# Designing a minibinder for an archaeal proteasome assembly chaperone

This site posed a problem of mixed chemistry: a binder had to cover a nonpolar, methionine-bearing helical surface while accommodating the arginines and glutamates around it. The target was a proteasome assembly chaperone family protein from a Thorarchaeota archaeon.

Target sequence: MEDINDFEMTSSRGPIKFRVMHLENGLVVFISGGSGFRLGPTVVSIPASQYRSSPTSTGLLGSEPDSIMVRIMAERIAAWTNRACMVVATVNDLDRELTMEILNALRDHLLT

Starting 75-residue minibinder: SDKELEHMIEFIPVFFGQDADDFRNVVQEVRAKNPDLSNEQTKKALRRLAREMPDDATLEDLREKLMKVAEEELQ

A model of the two together, with the target as the first chain:
Amino acid sequence: MEDINDFEMTSSRGPIKFRVMHLENGLVVFISGGSGFRLGPTVVSIPASQYRSSPTSTGLLGSEPDSIMVRIMAERIAAWTNRACMVVATVNDLDRELTMEILNALRDHLLT
Amino acid sequence: SDKELEHMIEFIPVFFGQDADDFRNVVQEVRAKNPDLSNEQTKKALRRLAREMPDDATLEDLREKLMKVAEEELQ
Repeated sequence: MEDINDFEMTSSRGPIKFRVMHLENGLVVFISGGSGFRLGPTVVSIPASQYRSSPTSTGLLGSEPDSIMVRIMAERIAAWTNRACMVVATVNDLDRELTMEILNALRDHLLT
Repeated sequence: SDKELEHMIEFIPVFFGQDADDFRNVVQEVRAKNPDLSNEQTKKALRRLAREMPDDATLEDLREKLMKVAEEELQ
């Protein structure tokens, strides 16, 4: 498995690009609706454990509405992989429908 | 099999803070009451549910809305 995996999807709102970087202790997922990857709304999540019944996440950069969907994505990826996950998402109008499309693509990529 | 449908049933309850098994039971209940629903019609109903419901929707709110949208899909 390569340490960095790029892929794309066609969403209902146009193309979305992904860059998944595997680290020794977790992963970083860049998600872009633009021509390249940019810094932007960022959330780091660690999965739930026997000592915490819920996931823990911290948001960086970005407004509250956009951060909510990015937080959900980071928490789901962390749960799926049982690894710490940082998500950096620069996607306009990130709502529940687009978040589901993105999560479908990421689940297929990460778990197959 | 329809992996997208399975994923939507898994993801949608997260948006509303609802238990995944409880929501799966809701979808099964709606499909049992509307046996002519295809997987594609079910996915369309679920997308509409995710688009239209407020953040504080209860499981019962989701059930009522999904039943309504499912019936509309069959008309």

The binder's first helix lay across target Trp80, Met100 and Leu103, while its third helix and the following loop met target Arg96 and Glu97. All structures and outcomes were computed, not measured, and may be mistaken. Each candidate made replacements in the template, the best binder up to that point.

## 1. Glu10→Asn + Phe11→Ile + Phe15→Met + Ala50→Ser

Binder Glu10 paired with target Arg76 and Arg107, both phenylalanines covered the surface around target Met100, and Ala50's backbone hydrogen-bonded to target Arg96. The modelled interaction got far weaker, so the starting design remained the template. No reliable pose emerged, possibly because charge pairing and aromatic packing were removed together.

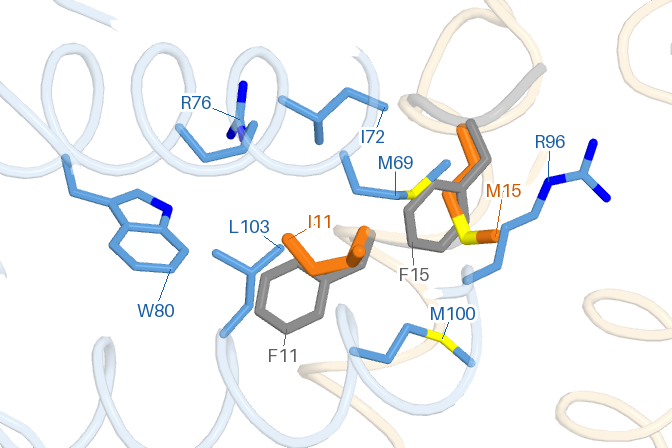
Phe15→Met + Phe11→Ile on the earlier pose, with old side chains gray, new ones orange, and target residues including Ile72, Trp80 and Met100 blue. Throughout, dashed lines are the polar contacts of just the one model drawn; a bond that most other predictions lack is treated as absent in the text.

## 2. Phe15→Leu

The binder's Phe15 nestled among target Met69, Ile72, Arg96, Thr99 and Met100. Leucine was predicted to weaken binding sharply and was dropped. The complex could not be modelled confidently. Since leucine is also hydrophobic, the ring's size and flat shape probably mattered.

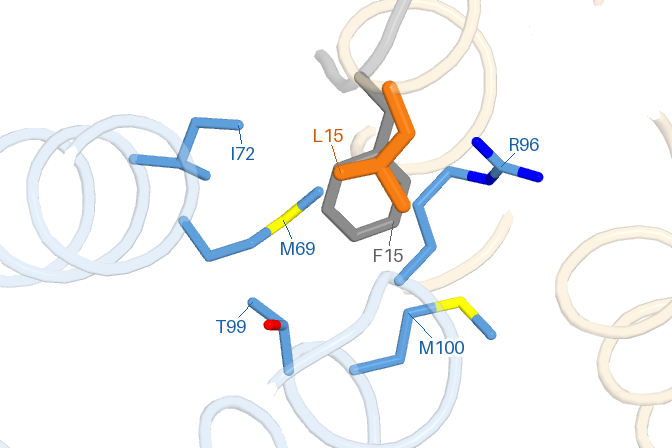
Phe15→Leu among target Met69, Ile72, Arg96, Thr99 and Met100.

## 3. Met53→Ala

Met53, in the binder's loop, hydrogen-bonded to target Arg96 through its backbone. The alanine candidate was superior by the score and became the template. That bond survived, and binder Phe11 gained contact with target Arg107. The long side chain was apparently dispensable, though the local contacts did not explain the gain.

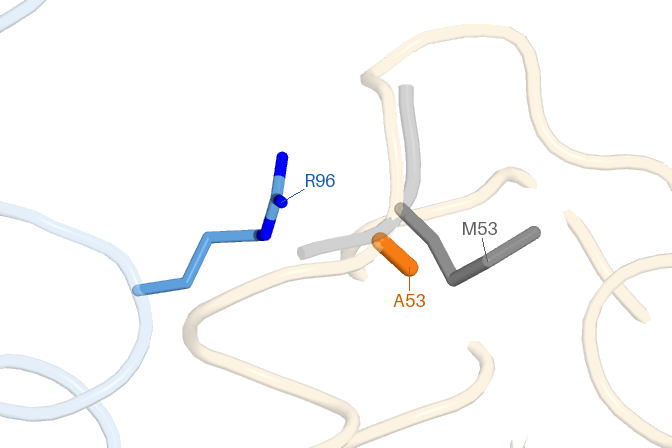
Met53→Ala beside target Arg96.

## 4. Lys3→Pro + Phe15→Tyr + Arg51→Met + Asp55→Asn

Binder Lys3 grazed target Asp108, Phe15 sat against target Met69 and Ile72, and Arg51 and Asp55 formed salt bridges with target Glu97 and Arg96, respectively. Far inferior by the score, this candidate was discarded. Its placement was uncertain; lost charges, a buried hydroxyl or a helical proline could each have contributed.

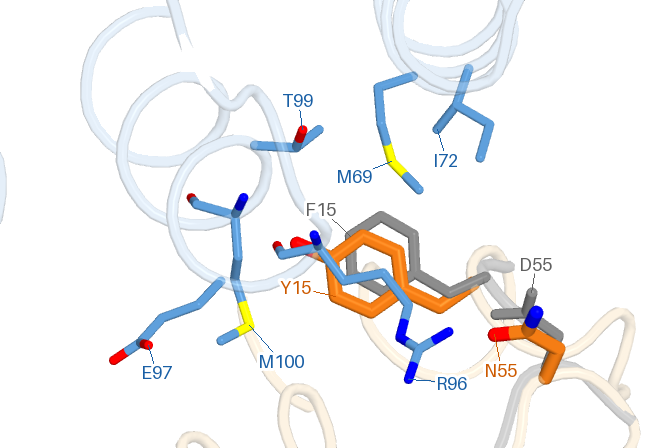
Phe15→Tyr + Asp55→Asn on the earlier pose, near target Ile72, Arg96 and Met100.

## 5. Glu4→Val

Early in the binder's first helix, Glu4 only brushed target Asn104. With valine the modelled interaction got weaker, and the template stood. The marginal contact persisted, so the cost may have come from the lost charge or valine's poorer helix propensity.

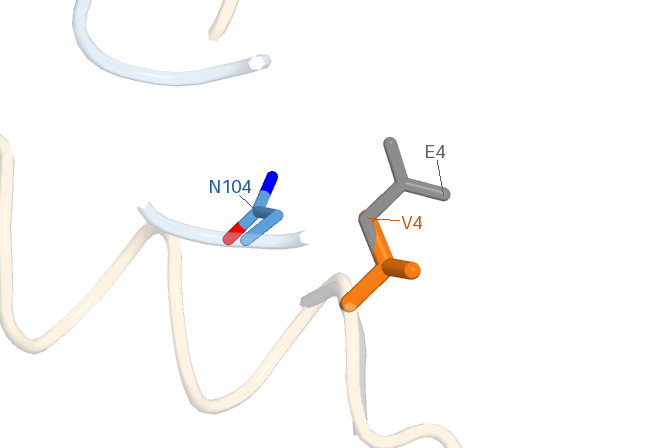
Glu4→Val beside target Asn104.

## 6. Pro54→Glu

The binder's loop residue Pro54 lay at the fringe of target Arg96. This replacement was predicted to weaken binding and was not kept. Despite its complementary charge, glutamate formed no salt bridge and remained peripheral. Proline's rigidity may have helped to position the loop.

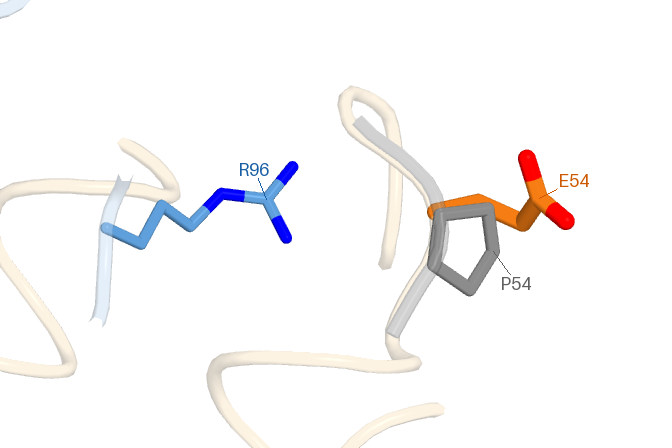
Pro54→Glu next to target Arg96.

## 7. Ala50→Phe

Ala50, in the binder's third helix, offered a backbone hydrogen bond to target Arg96. Phenylalanine proved far inferior by the score, so alanine stayed. No dependable pose was found. A backbone bond requires close approach, which a bulky ring probably obstructed.

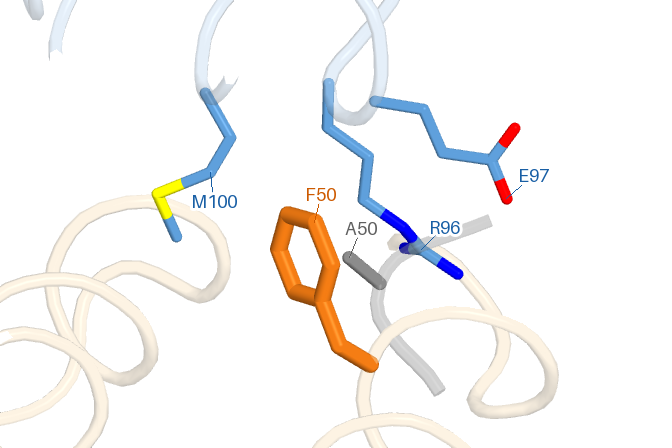
Ala50→Phe near target Arg96, Glu97 and Met100.

## 8. Ala53→Tyr

Binder Ala53 also held target Arg96 through its backbone. The modelled interaction became much weaker, leaving the template unchanged. The binder could not be placed with confidence. As methionine had been accommodated and alanine preferred, this loop position probably had little room for a rigid ring.

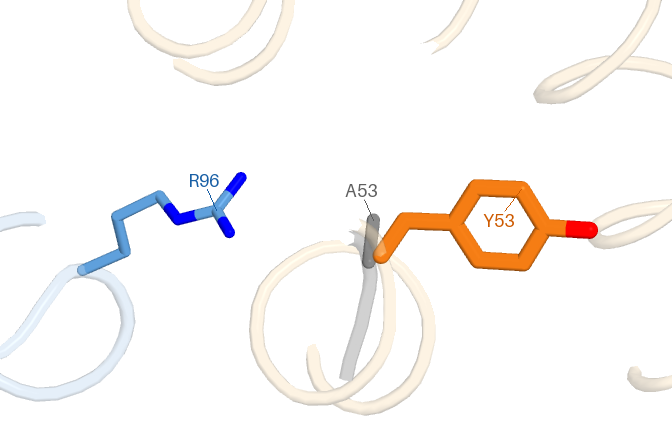
Ala53→Tyr beside target Arg96.

## 9. Met8→Gln + Phe11→Val + Ala50→Phe + Ala53→Tyr

Binder Met8 touched target Met100, Phe11 spanned the target patch around Trp80 and Leu103, and both alanines bonded to target Arg96. The set was predicted to weaken binding greatly and was rejected. It gave no trustworthy pose. Both alanine replacements had already been costly alone, so little could be inferred about positions 8 and 11.

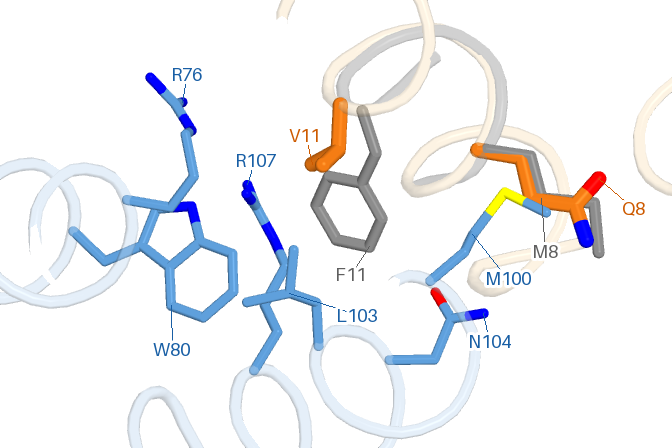
Phe11→Val + Met8→Gln on the earlier pose, near target Trp80, Met100 and Leu103.

## 10. Glu10→Tyr

The binder's Glu10 formed salt bridges with target Arg76 and Arg107. By the score, tyrosine was far inferior, and glutamate was retained. New contacts could not be assigned, but a bulky neutral ring was probably a poor substitute for a carboxylate between positive charges.

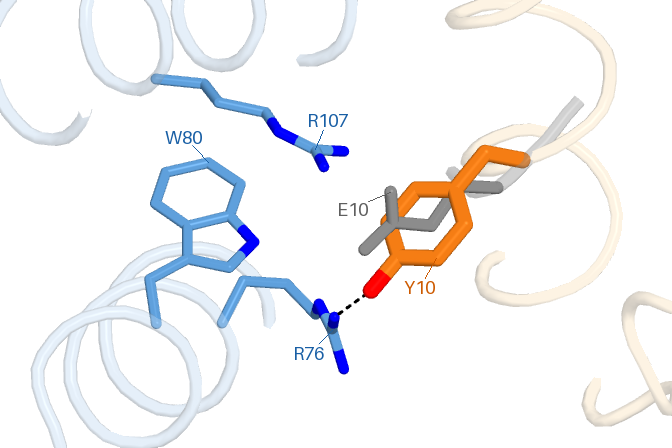
Glu10→Tyr among target Arg76, Trp80 and Arg107.

## 11. Lys3→Gln + Glu4→Trp + Glu10→Ile + Ala53→Arg

Binder Lys3 and Glu4 skimmed target Asp108 and Asn104, respectively; Glu10 paired with target Arg76 and Arg107, and Ala53 bonded to target Arg96. The modelled interaction weakened severely, and nothing was carried forward. With the pose unresolved, plausible causes included the lost salt bridges and a positive charge introduced near target Arg96.

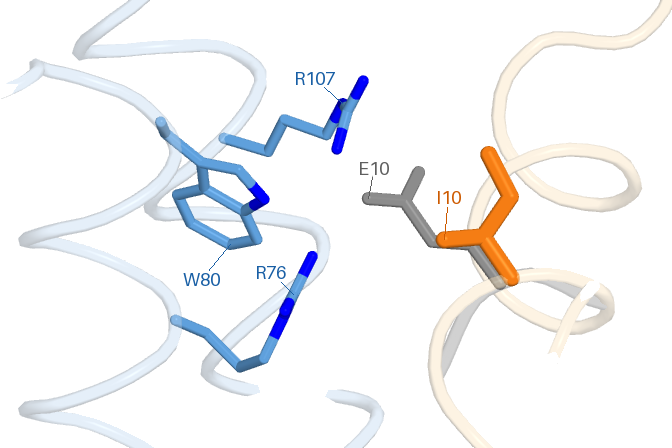
Glu10→Ile on the earlier pose, with target Arg76, Trp80 and Arg107.

## 12. His7→Asp + Phe15→Ala + Ala50→Asp + Glu52→Arg

Binder His7 hydrogen-bonded to target Asn104, Phe15 occupied the hollow by target Ile72, Ala50 bonded to target Arg96, and Glu52 had no lasting contact. The candidate was far inferior by the score and was set aside. No convincing complex emerged. Losing the Phe15 ring might have been enough, given the leucine result.

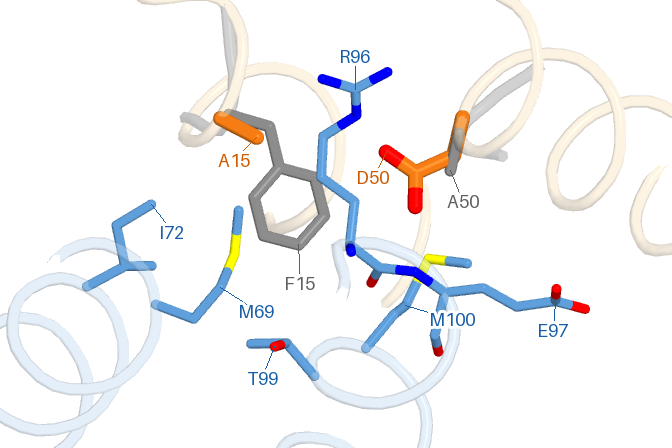
Phe15→Ala + Ala50→Asp on the earlier pose, near target Ile72, Arg96 and Glu97.

## 13. Met8→Tyr

Met8, on the binder's first helix, rested against target Met100. Tyrosine was predicted to strengthen binding greatly and entered the template. It still contacted Met100, while binder Ala50 and Arg51 gained packing against target Met100 and Glu97, respectively, and Phe11 lost touch with target Arg107. Aromatic rings pair well with methionine sulfur, and this one may also have helped seat the third helix.

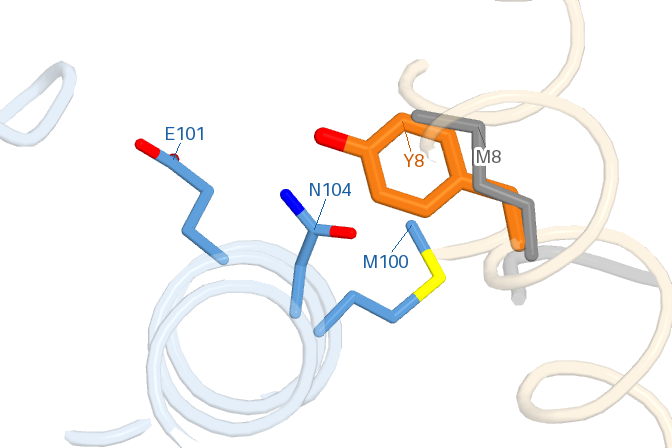
Met8→Tyr near target Met100, Glu101 and Asn104.

## 14. Glu10→Tyr + Ile12→Asn + Phe15→Tyr + Ala50→Trp

Binder Glu10 now engaged target Trp80 and Arg107, while Ile12, Phe15 and Ala50 all touched target Met100. The modelled interaction got far weaker, and the template was kept. Although the pose was too uncertain to interpret, lost charge, added polarity around target Met100 and crowding at position 50 were all possible causes.

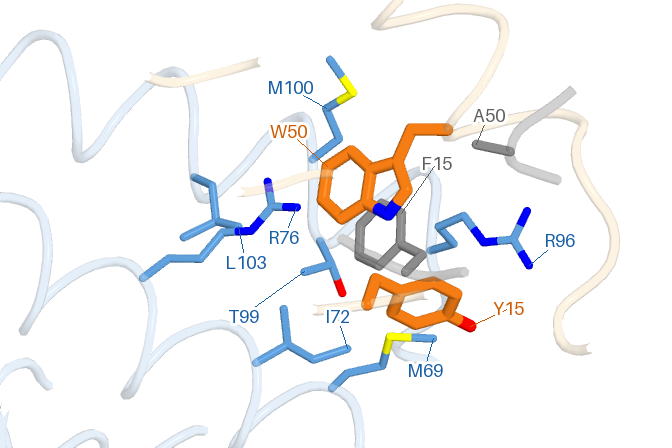
Phe15→Tyr + Ala50→Trp near target Ile72, Arg96 and Met100.

## 15. His7→Phe + Phe11→Met + Ala20→Glu + Glu60→Asp

Binder His7 hydrogen-bonded to target Asn104 and leaned on target Arg107; Phe11 covered target Trp80, Met100, Leu103 and Asn104. Binder Ala20 and Glu60 made no persistent contact. Superior by the score, this candidate became the template.

Binder Phe7 gave up the hydrogen bond but reached target Trp80, Met100, Leu103, Asn104 and Arg107, while Met11 met target Arg76, Met100 and Leu103. Positions 20 and 60 stayed off the interface. The aromatic role seemed to have shifted by one helical turn, with flexible methionine filling in alongside, although no replacement was isolated.

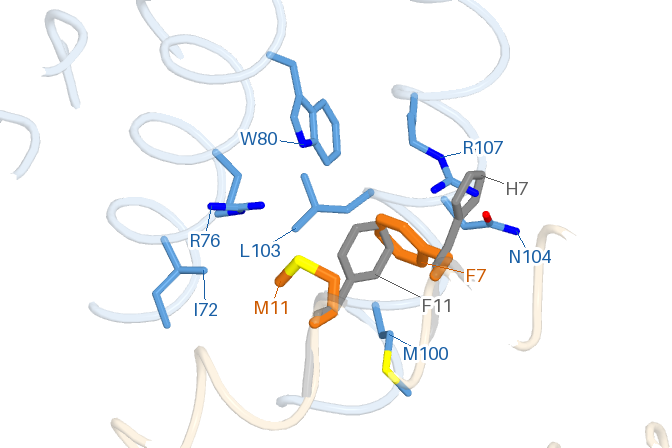
His7→Phe + Phe11→Met among target Arg76, Trp80, Met100, Leu103 and Arg107.

## 16. Phe7→Glu

The binder's Phe7 covered the target patch around Trp80, Met100 and Leu103. Glutamate was predicted to weaken binding substantially and was not adopted. It formed a salt bridge with target Arg107; elsewhere, binder Glu4 hydrogen-bonded to target Asn104, Val14 reached target Ile72, and Met11 lost target Arg76. The additions apparently could not repay the loss of broad nonpolar packing.

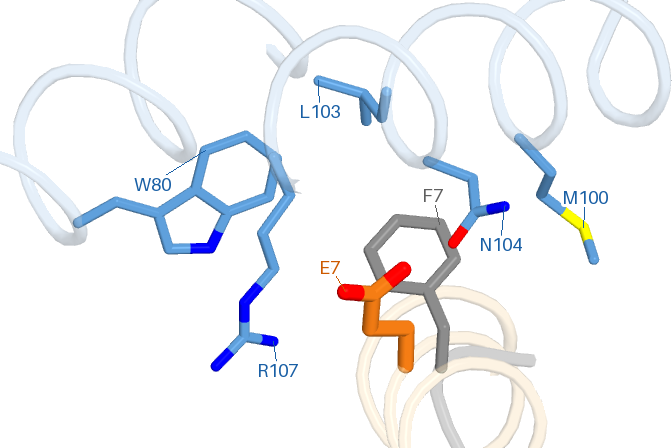
Phe7→Glu near target Trp80, Leu103, Asn104 and Arg107.

## 17. Glu4→Lys + Phe7→Tyr + Glu10→Asn + Glu52→Pro

Binder Glu4 and Glu52 lightly touched target Asn104 and Arg96, respectively; Phe7 covered the target's Trp80 patch, and Glu10 paired with target Arg107. The combination was far inferior by the score, and the template stood. No credible pose resulted. The lost salt bridge or a proline in the third helix could have been responsible, leaving tyrosine's own effect unknown.

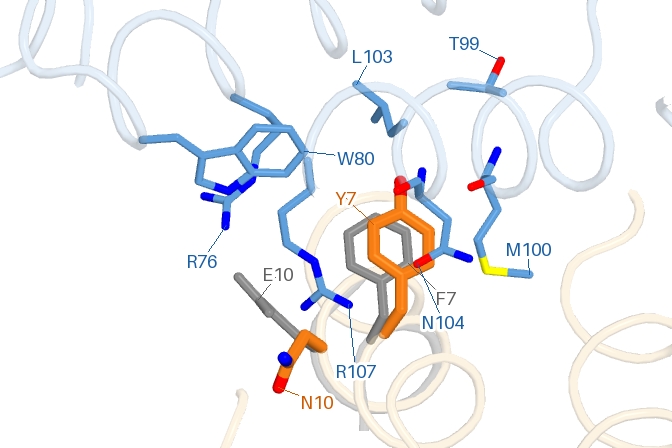
Phe7→Tyr + Glu10→Asn on the earlier pose, near target Arg76, Trp80 and Arg107.

## What the predictions favored

Candidate 15 was the best overall and far superior to the start by the score. It carried His7→Phe + Met8→Tyr + Phe11→Met + Ala20→Glu + Met53→Ala + Glu60→Asp, and its interface was modelled with confidence.

Final sequence: SDKELEFYIEMIPVFFGQDEDDFRNVVQEVRAKNPDLSNEQTKKALRRLAREAPDDATLDDLREKLMKVAEEELQ

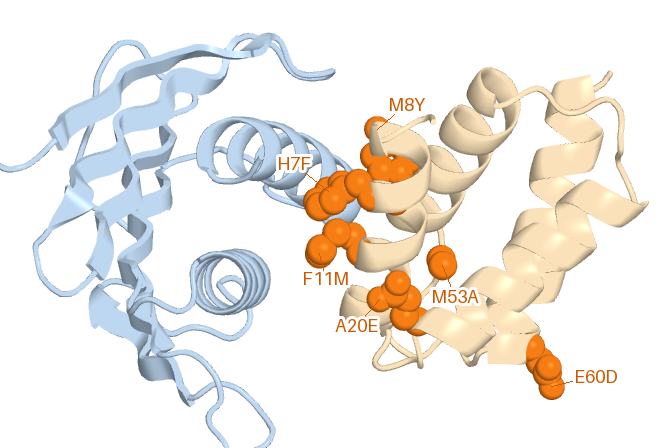
The final complex, with the target pale blue, the binder pale orange and side chains differing from the start as orange spheres.

The predictions favored an aromatic face on the binder's first helix: Phe7 over target Trp80 and Leu103, Tyr8 against target Met100, and Phe15 beside target Met69 and Ile72. Binder Met11, Ile12, Val14 and Phe16 completed the packing.

Complementary charges bordered this face. Binder Glu10 paired with target Arg107, Asp55 with target Arg96, Arg51 with target Glu97, and Arg47 with target Glu97 and Glu101, though only Glu10 was tested alone. Alanine suited binder positions 50 and 53, where the backbone itself bonded to target Arg96.

The predictions argued against rings at those two positions, against trading Phe15 for a smaller side chain or Phe7 for an acid, and against giving up Glu10. Less severely, they disfavored valine at position 4 and glutamate at 54, even though both sites hardly met the target.